Substitutions in an antibody Fv modelled against a DUF7079 protein

The target was a DUF7079 domain-containing protein from Zooshikellaceae, possibly a single domain of it: MKKQQQEYYEIAWYSISELFLDTELKGLELKFIAKQLLQTPFTESELNEILIYDVAPVCYGNLLATTGVWEGFDKEWLFSEIQNNKSKNQKIFRLKCKLIKCFYGSALQSQWTIVLEKLRNLRSDCSIP

The starting Fv, with VH and VL each numbered sequentially from its first residue: VH: QVQLQQSDAELVKPGASVKISCKASGYTSPFNIIHWAKQKPEQGLEWIGYIPVENGATKYNEKFKGKATLTADKSSSTAYMQLNSLTSEDSAVYFCKRVLSPHWGQGTTLTVSS VL: DIQMTQSPASLSVSVGETVTITCRASENINNKLAWYQQKQGKSPQLLVYAASRLLDGVPSRFSGSGSGTQYSLKINSLQSEDFGSYYCQHTLSVPATFGGGTRLEIK

Predicted starting complex, target first:
Amino acid sequence: MKKQQQEYYEIAWYSISELFLDTELKGLELKFIAKQLLQTPFTESELNEILIYDVAPVCYGNLLATTGVWEGFDKEWLFSEIQNNKSKNQKIFRLKCKLIKCFYGSALQSQWTIVLEKLRNLRSDCSIP
Amino acid sequence: QVQLQQSDAELVKPGASVKISCKASGYTSPFNIIHWAKQKPEQGLEWIGYIPVENGATKYNEKFKGKATLTADKSSSTAYMQLNSLTSEDSAVYFCKRVLSPHWGQGTTLTVSS
Amino acid sequence: DIQMTQSPASLSVSVGETVTITCRASENINNKLAWYQQKQGKSPQLLVYAASRLLDGVPSRFSGSGSGTQYSLKINSLQSEDFGSYYCQHTLSVPATFGGGTRLEIK
């Protein structure tokens, strides 16, 4: 794996994982996530895939816990779990991810839509000299 | 600040049912899951279950299946717990807690007395 | 189900002493552990999450530690307002079971 590509994935993984922290996320927190994703070259379609298949299957349980992680997930744990999932049978695993998405569904998706909107705006601002 | 308001104390007879409520307010996230716990007088805490207010996909501690039924009203942001076939063993304080907040509700005291 | 064994069940100590409460899980809970303080007649109050993270506003004399199956809550230089009950809870899976509790009494 190329070192640069891995670094971009790790930025995206960690930034997207913040949607799953056990705390209220408001416009400033969502804009911060978007600002971190700005550092990556990923399209919105690629970021959607990363959310659904990389991050959510590892992190969604934190939103179900009585008391979850508030300040941030441990990076080594997060990245290790995502990589472990990539060694699984991908047909079965990706079906599981779609089922998990149905559970966290529209509530998390509304926040993610806001993040993507803010990312779009930031990308437009950066491309204007 | 998220606030949780639980319904008032209840005094009920054995064999009856009771429905206690937990109303959440002051939150901004649409993600809304309510946990419930039981505490008998001078005893420890027992986790009962949770309910996602949006979709009703409840999970229960096996010990409370058949005793507790969790429901929710999305429009009022209120979770409910119904306790059936009450006995003196159900006399306890019942607490609720919303995810995304560290705070429990104030508790609802249930007394089952003949 | 994951069993949480908390000890001691009760403890009589003097103001200024250092107290350690332990919690053992029946299997690895990967630091997904919370500590609560509860005053008589009140709701539980979160002190520590993720085994070692102190909630904002909790006095620094409280600390959580441990990993795997063994976890501890330490109270340095006990104050009179620290008496009450303490509970651990794992947050790994359903059911999210509590420890049996520790009653901390000031002698």

Every structure described here, and every gain, loss or lack of change in binding, was a computational estimate and not a measurement.

The first mutant changed I to N at VH position 33, in CDR-H1. The starting Fv had no reliably modelled position on the target, so no contacts could be assigned to the isoleucine. The substitution was predicted to impair binding. Exchanging a hydrophobic side chain for a polar amide left the placement just as uncertain, and no contact could explain the drop. The starting design remained the running best.

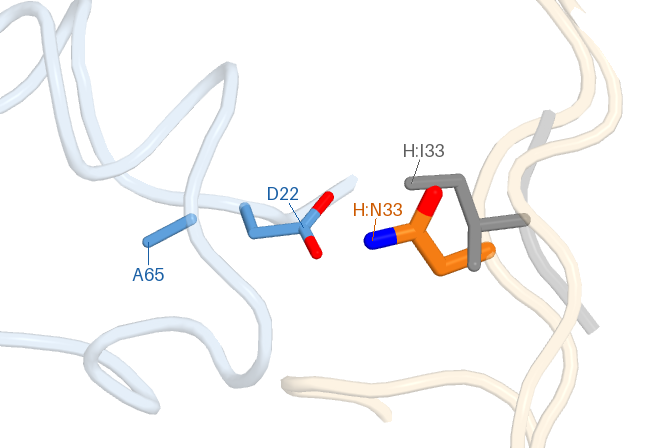
I to N at VH position 33 near target D22 and A65, with the old side chain in gray, the new one in orange and target residues in blue. The close-ups each come from a single predicted structure, whose polar contacts are dashed; the text follows the consensus of the predictions, so the two can differ.

The second mutant changed H to R at VH position 35, also in CDR-H1, where the histidine had no identifiable partner. Predicted binding was essentially unchanged from the running best. The longer, positively charged arginine did not settle the Fv on the target, and it was not kept.

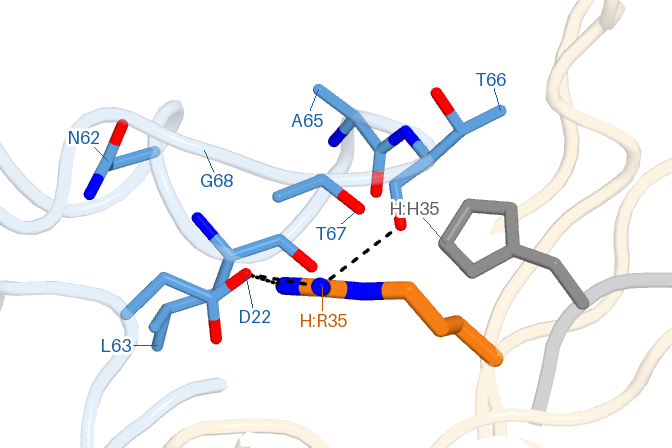
H to R at VH position 35, with target D22, N62, L63 and A65 through G68.

Next came P to G at VH position 102, in CDR-H3, another residue whose contacts could not be read. This mutant underperformed the running best in silico and was dropped. Its placement was still unresolved. Glycine lacks both the ring and the backbone restraint of proline, so a looser loop was one possible cause.

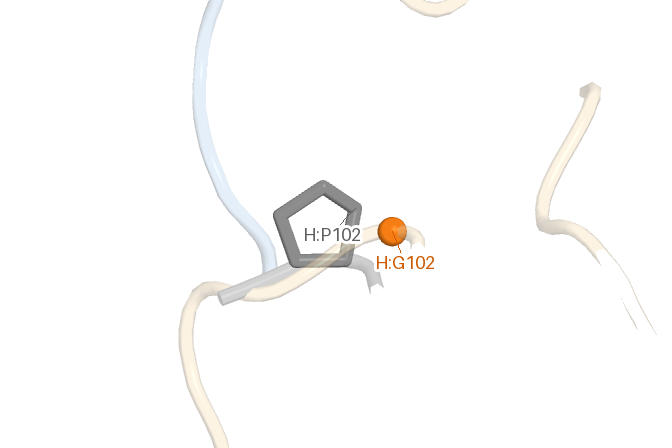
P to G at VH position 102, with no target residue near enough to draw.

The same P to G at VH position 102 was then paired with T to V at VH position 28, in CDR-H1. Neither original residue had a known partner. The pair was predicted to diminish binding relative to the running best and was discarded. No dependable interface appeared. Valine resembles threonine in shape but lacks its hydroxyl; since the glycine had already done poorly alone, the loss could not be pinned on that difference.

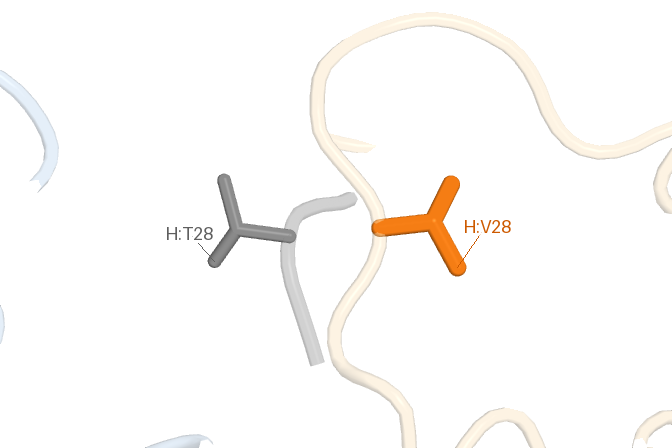
T to V at VH position 28, with no target residue within drawing range.

The following mutant combined F to Y at VH position 31, in CDR-H1, with N to S at VH position 55, in CDR-H2. Both sites lacked assignable contacts. Predicted binding was weaker than for the running best, and neither substitution was kept. One added a hydroxyl to an aromatic ring and the other shortened a polar side chain, but the complex stayed too uncertain to show which mattered.

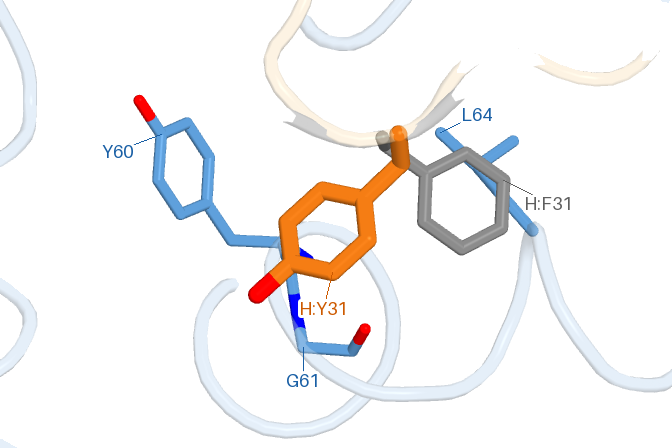
F to Y at VH position 31, alongside target Y60, G61 and L64.

S to F at VH position 29, in CDR-H1, was tried with N to P at VL position 30, in CDR-L1. What the serine and asparagine touched was likewise unknown. In silico, the mutant underperformed the running best and was set aside. The added bulk and the stiffer backbone produced no credible binding arrangement, leaving the result unexplained.

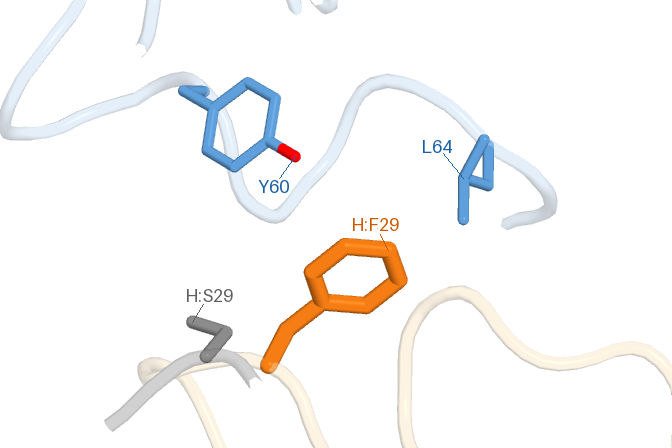
S to F at VH position 29, shown with target Y60 and L64.

Another mutant carried F to L at VH position 31 and T to S at VL position 91, in CDR-L3, again starting from residues with no defined partners. It was predicted to improve binding and became the running best. An interface could now be read. VH L31 rested against target L63 and A107, both in helices, while VL S91 lay against target A65 and hydrogen-bonded to the backbone of target T67. Leucine plausibly suited that nonpolar patch, and serine, which keeps the hydroxyl of threonine without its methyl, may have fitted closer to the target loop. Their separate contributions were not tested.

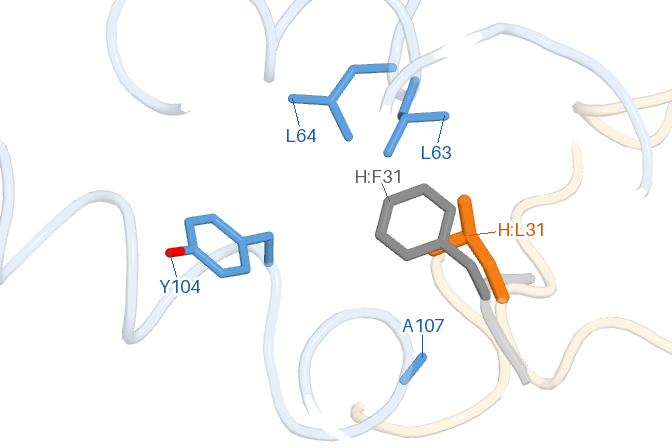
F to L at VH position 31, among target L63, L64, Y104 and A107.

On that background, L to D was made at VL position 92, in CDR-L3, where the leucine had made no consistent contact with the target. This single substitution was predicted to boost binding greatly, and the mutant became the running best. VL D92 hydrogen-bonded to target Y60 through both its side chain and its backbone, and the Fv shifted on the target. VH K97 gained a salt bridge to target D22 and a contact with target T67, and VH L100 formed a backbone-to-backbone hydrogen bond with target E24. In exchange, VH P30 left target A107, VH L31 left target L63, and VH H35 lost its hydrogen bond to the backbone of target L64. Replacing an idle hydrophobic group with a hydrogen-bond acceptor probably anchored CDR-L3, although much of the gain may have come from the repositioned CDR-H3.

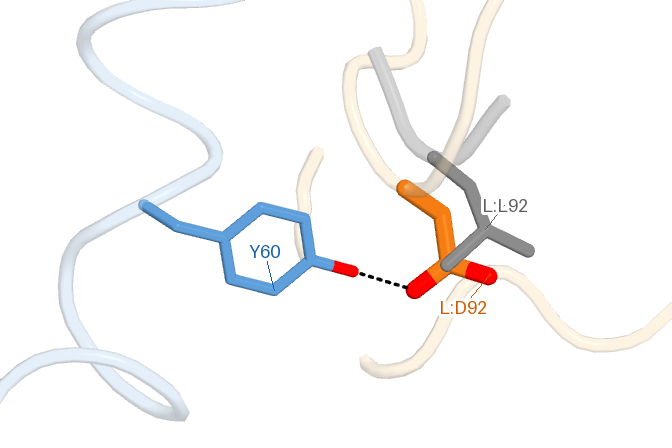
L to D at VL position 92, beside target Y60.

The next mutant changed L to M at VH position 31 and L to F at VH position 100, in CDR-H3. VH L31 by then had no lasting target contact, whereas VH L100 used its backbone to hydrogen-bond with target D22 and E24. The mutant outperformed the running best in silico and replaced it. VH M31 stayed out of contact. VH F100 kept the backbone bonds and also nestled against target T23, L63 and A107, reaching the patch that VH L31 had vacated. The larger ring filling this mostly nonpolar site was the likelier explanation, though it was never tested without the methionine.

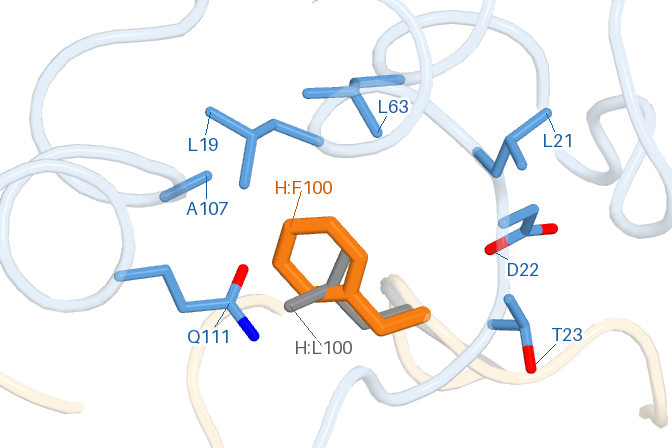
L to F at VH position 100, surrounded by target L19, L21, D22, T23, L63, A107 and Q111.

P to I at VH position 52, in CDR-H2, was then combined with Y to I at VL position 49, in the framework. The proline only grazed target S106. The tyrosine lay against target V69, F73 and W77 and hydrogen-bonded to the backbone of target D74. Predicted binding was far weaker, and the running best was retained. The Fv could no longer be placed reliably. Isoleucine offers neither an aromatic face nor a hydroxyl, which made loss of the tyrosine the natural suspect, but removing the proline could also have distorted CDR-H2.

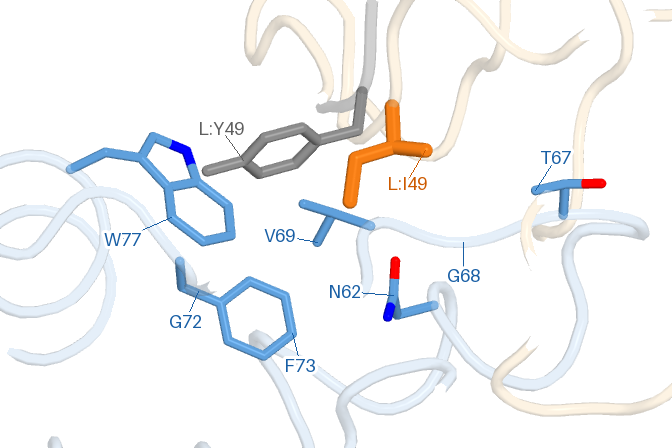
Y to I at VL position 49, with target N62, T67, G68, V69, G72, F73 and W77.

A further mutant changed N to L at VH position 32, in CDR-H1, and R to P at VL position 53, in CDR-L2. The asparagine had no regular partner on the target, and the arginine leaned on target D74 and W77. The pair was predicted to improve binding and was carried forward as the running best. VH L32 made no steady contact either. VL P53 kept the contact with target W77 but not D74, and VH K97 drew away from target T67. The contacts alone did not account for the gain. Proline may have sat well on the tryptophan ring while stiffening CDR-L2, or the leucine may have helped indirectly.

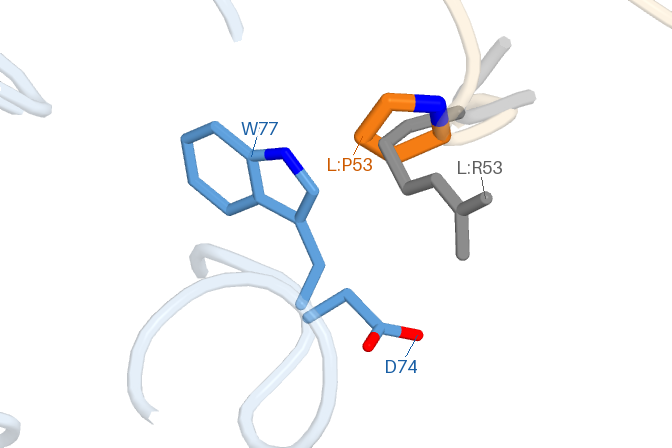
R to P at VL position 53, next to target D74 and W77.

G to Y at VH position 26, in CDR-H1, was tested with N to D at VH position 55, in CDR-H2. The glycine had only brushed target E24 and K26, and the asparagine target S106. This mutant was predicted to impair binding severely, so the running best stood. No trustworthy interface remained, and such marginal contacts did little to explain why. Tyrosine may have been too bulky or have disfavored a backbone shape that glycine allowed, or the new negative charge may have been poorly tolerated.

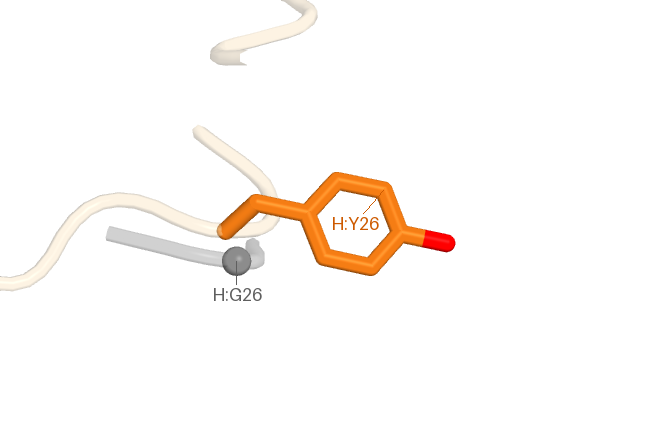
G to Y at VH position 26, with no target residue close enough to show.

Two light-chain substitutions followed: D to H at VL position 56, in CDR-L2, and Q to M at VL position 89, in CDR-L3. The aspartate sat near the like charge of target E71. The glutamine touched target A65 and hydrogen-bonded to both the backbone and the side chain of target T66. The mutant underperformed the running best by a wide margin in silico and was not kept. VL H56 now contacted target E71 without the acid-to-acid pairing, but VL M89 scarcely reached target A65 and T66.

Elsewhere, VH H35 and VH Y50 gained hydrogen bonds to the backbones of target L63 and F103, respectively, and VH K97 regained target T67. However, VH K97 lost its bond to the target T66 backbone, VH S101 lost its backbone pairing with target D22, and VL K32 no longer rested on target Y60. Methionine cannot reproduce the hydrogen bonding of an amide, and the weakened hold on target T66 probably outweighed any electrostatic relief, although the histidine could not be cleared of a role.

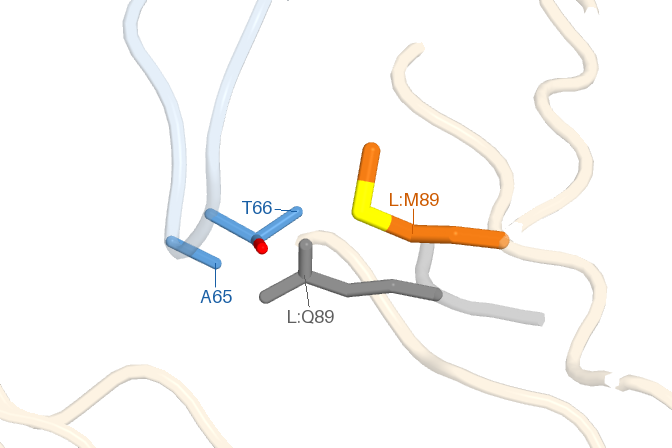
Q to M at VL position 89, with target A65 and T66.

P to T was then made alone at VL position 53, where the proline lay against target W77. It was predicted to diminish binding sharply and was discarded, the Fv having lost its defined placement. Both arginine and proline had supported an interface here, so rigidity alone was an unlikely requirement. The long arm of arginine and the ring of proline can each lie along a tryptophan, which the short, branched, polar threonine may have done poorly.

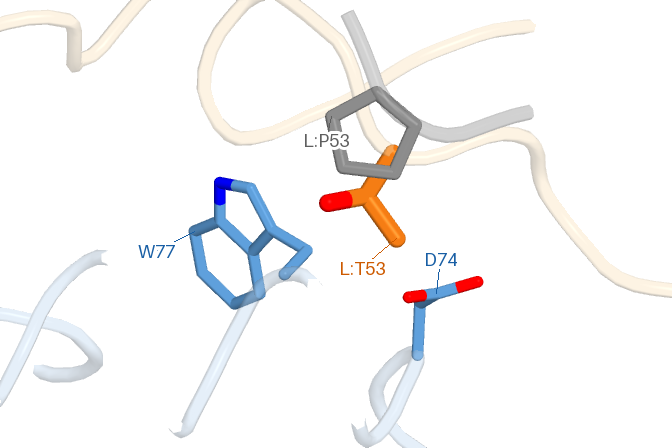
P to T at VL position 53, near target D74 and W77.

The best design overall was the mutant that introduced VH L32 and VL P53, and it also carried VH M31, VH F100, VL S91 and VL D92. Its predicted binding was far stronger than that of the starting Fv, and its interface was modelled with confidence: VH: QVQLQQSDAELVKPGASVKISCKASGYTSPMLIIHWAKQKPEQGLEWIGYIPVENGATKYNEKFKGKATLTADKSSSTAYMQLNSLTSEDSAVYFCKRVFSPHWGQGTTLTVSS VL: DIQMTQSPASLSVSVGETVTITCRASENINNKLAWYQQKQGKSPQLLVYAASPLLDGVPSRFSGSGSGTQYSLKINSLQSEDFGSYYCQHSDSVPATFGGGTRLEIK

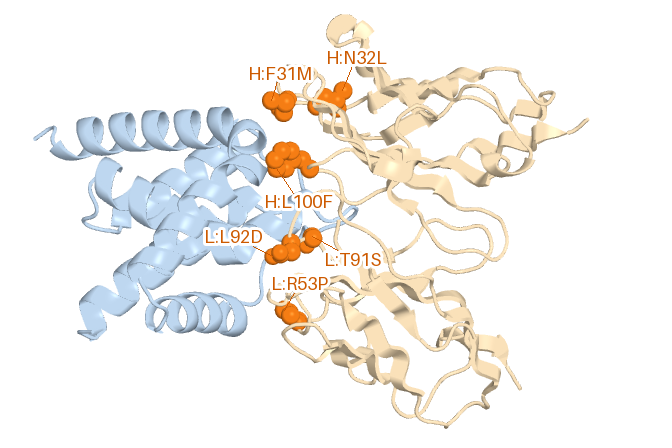
The final complex, with the target in pale blue, the Fv in pale orange and side chains that differ from the start as orange spheres.

The predictions favored a binder that gripped two target loops with polar groups. At the acidic loop, VH K97 and VH R98 formed salt bridges with target D22 and E24, supported by hydrogen bonds from VH T28 and the backbones of VH S29, F100 and S101. Along target A65 to T67, the favored partners were an amide at VL 89, the hydroxyl of VL Y36, and VH K97 and W104. Target Y60 was best met by aspartate in place of leucine at VL 92, the clearest single gain, with the small VL S91 beside it bonding to the backbone of target G61.

Nonpolar contacts completed the modelled interface. The favored design put an aromatic ring at VH 100 against target L63 and A107, tyrosine at VL 49 against target V69, F73 and W77, and proline at VL 53 on target W77. VH P102 and VL L55 met target W70, and VL V94 met target L64 and F103. The predictions argued against threonine at VL 53 and, in the starting background, against glycine at VH 102 and asparagine at VH 33. Less directly, since each came with a second substitution, they argued against giving up VL Y49, VL Q89 or VH G26. The like charges of VL D56 and target E71 remained, and whether separating them would help on its own was untested.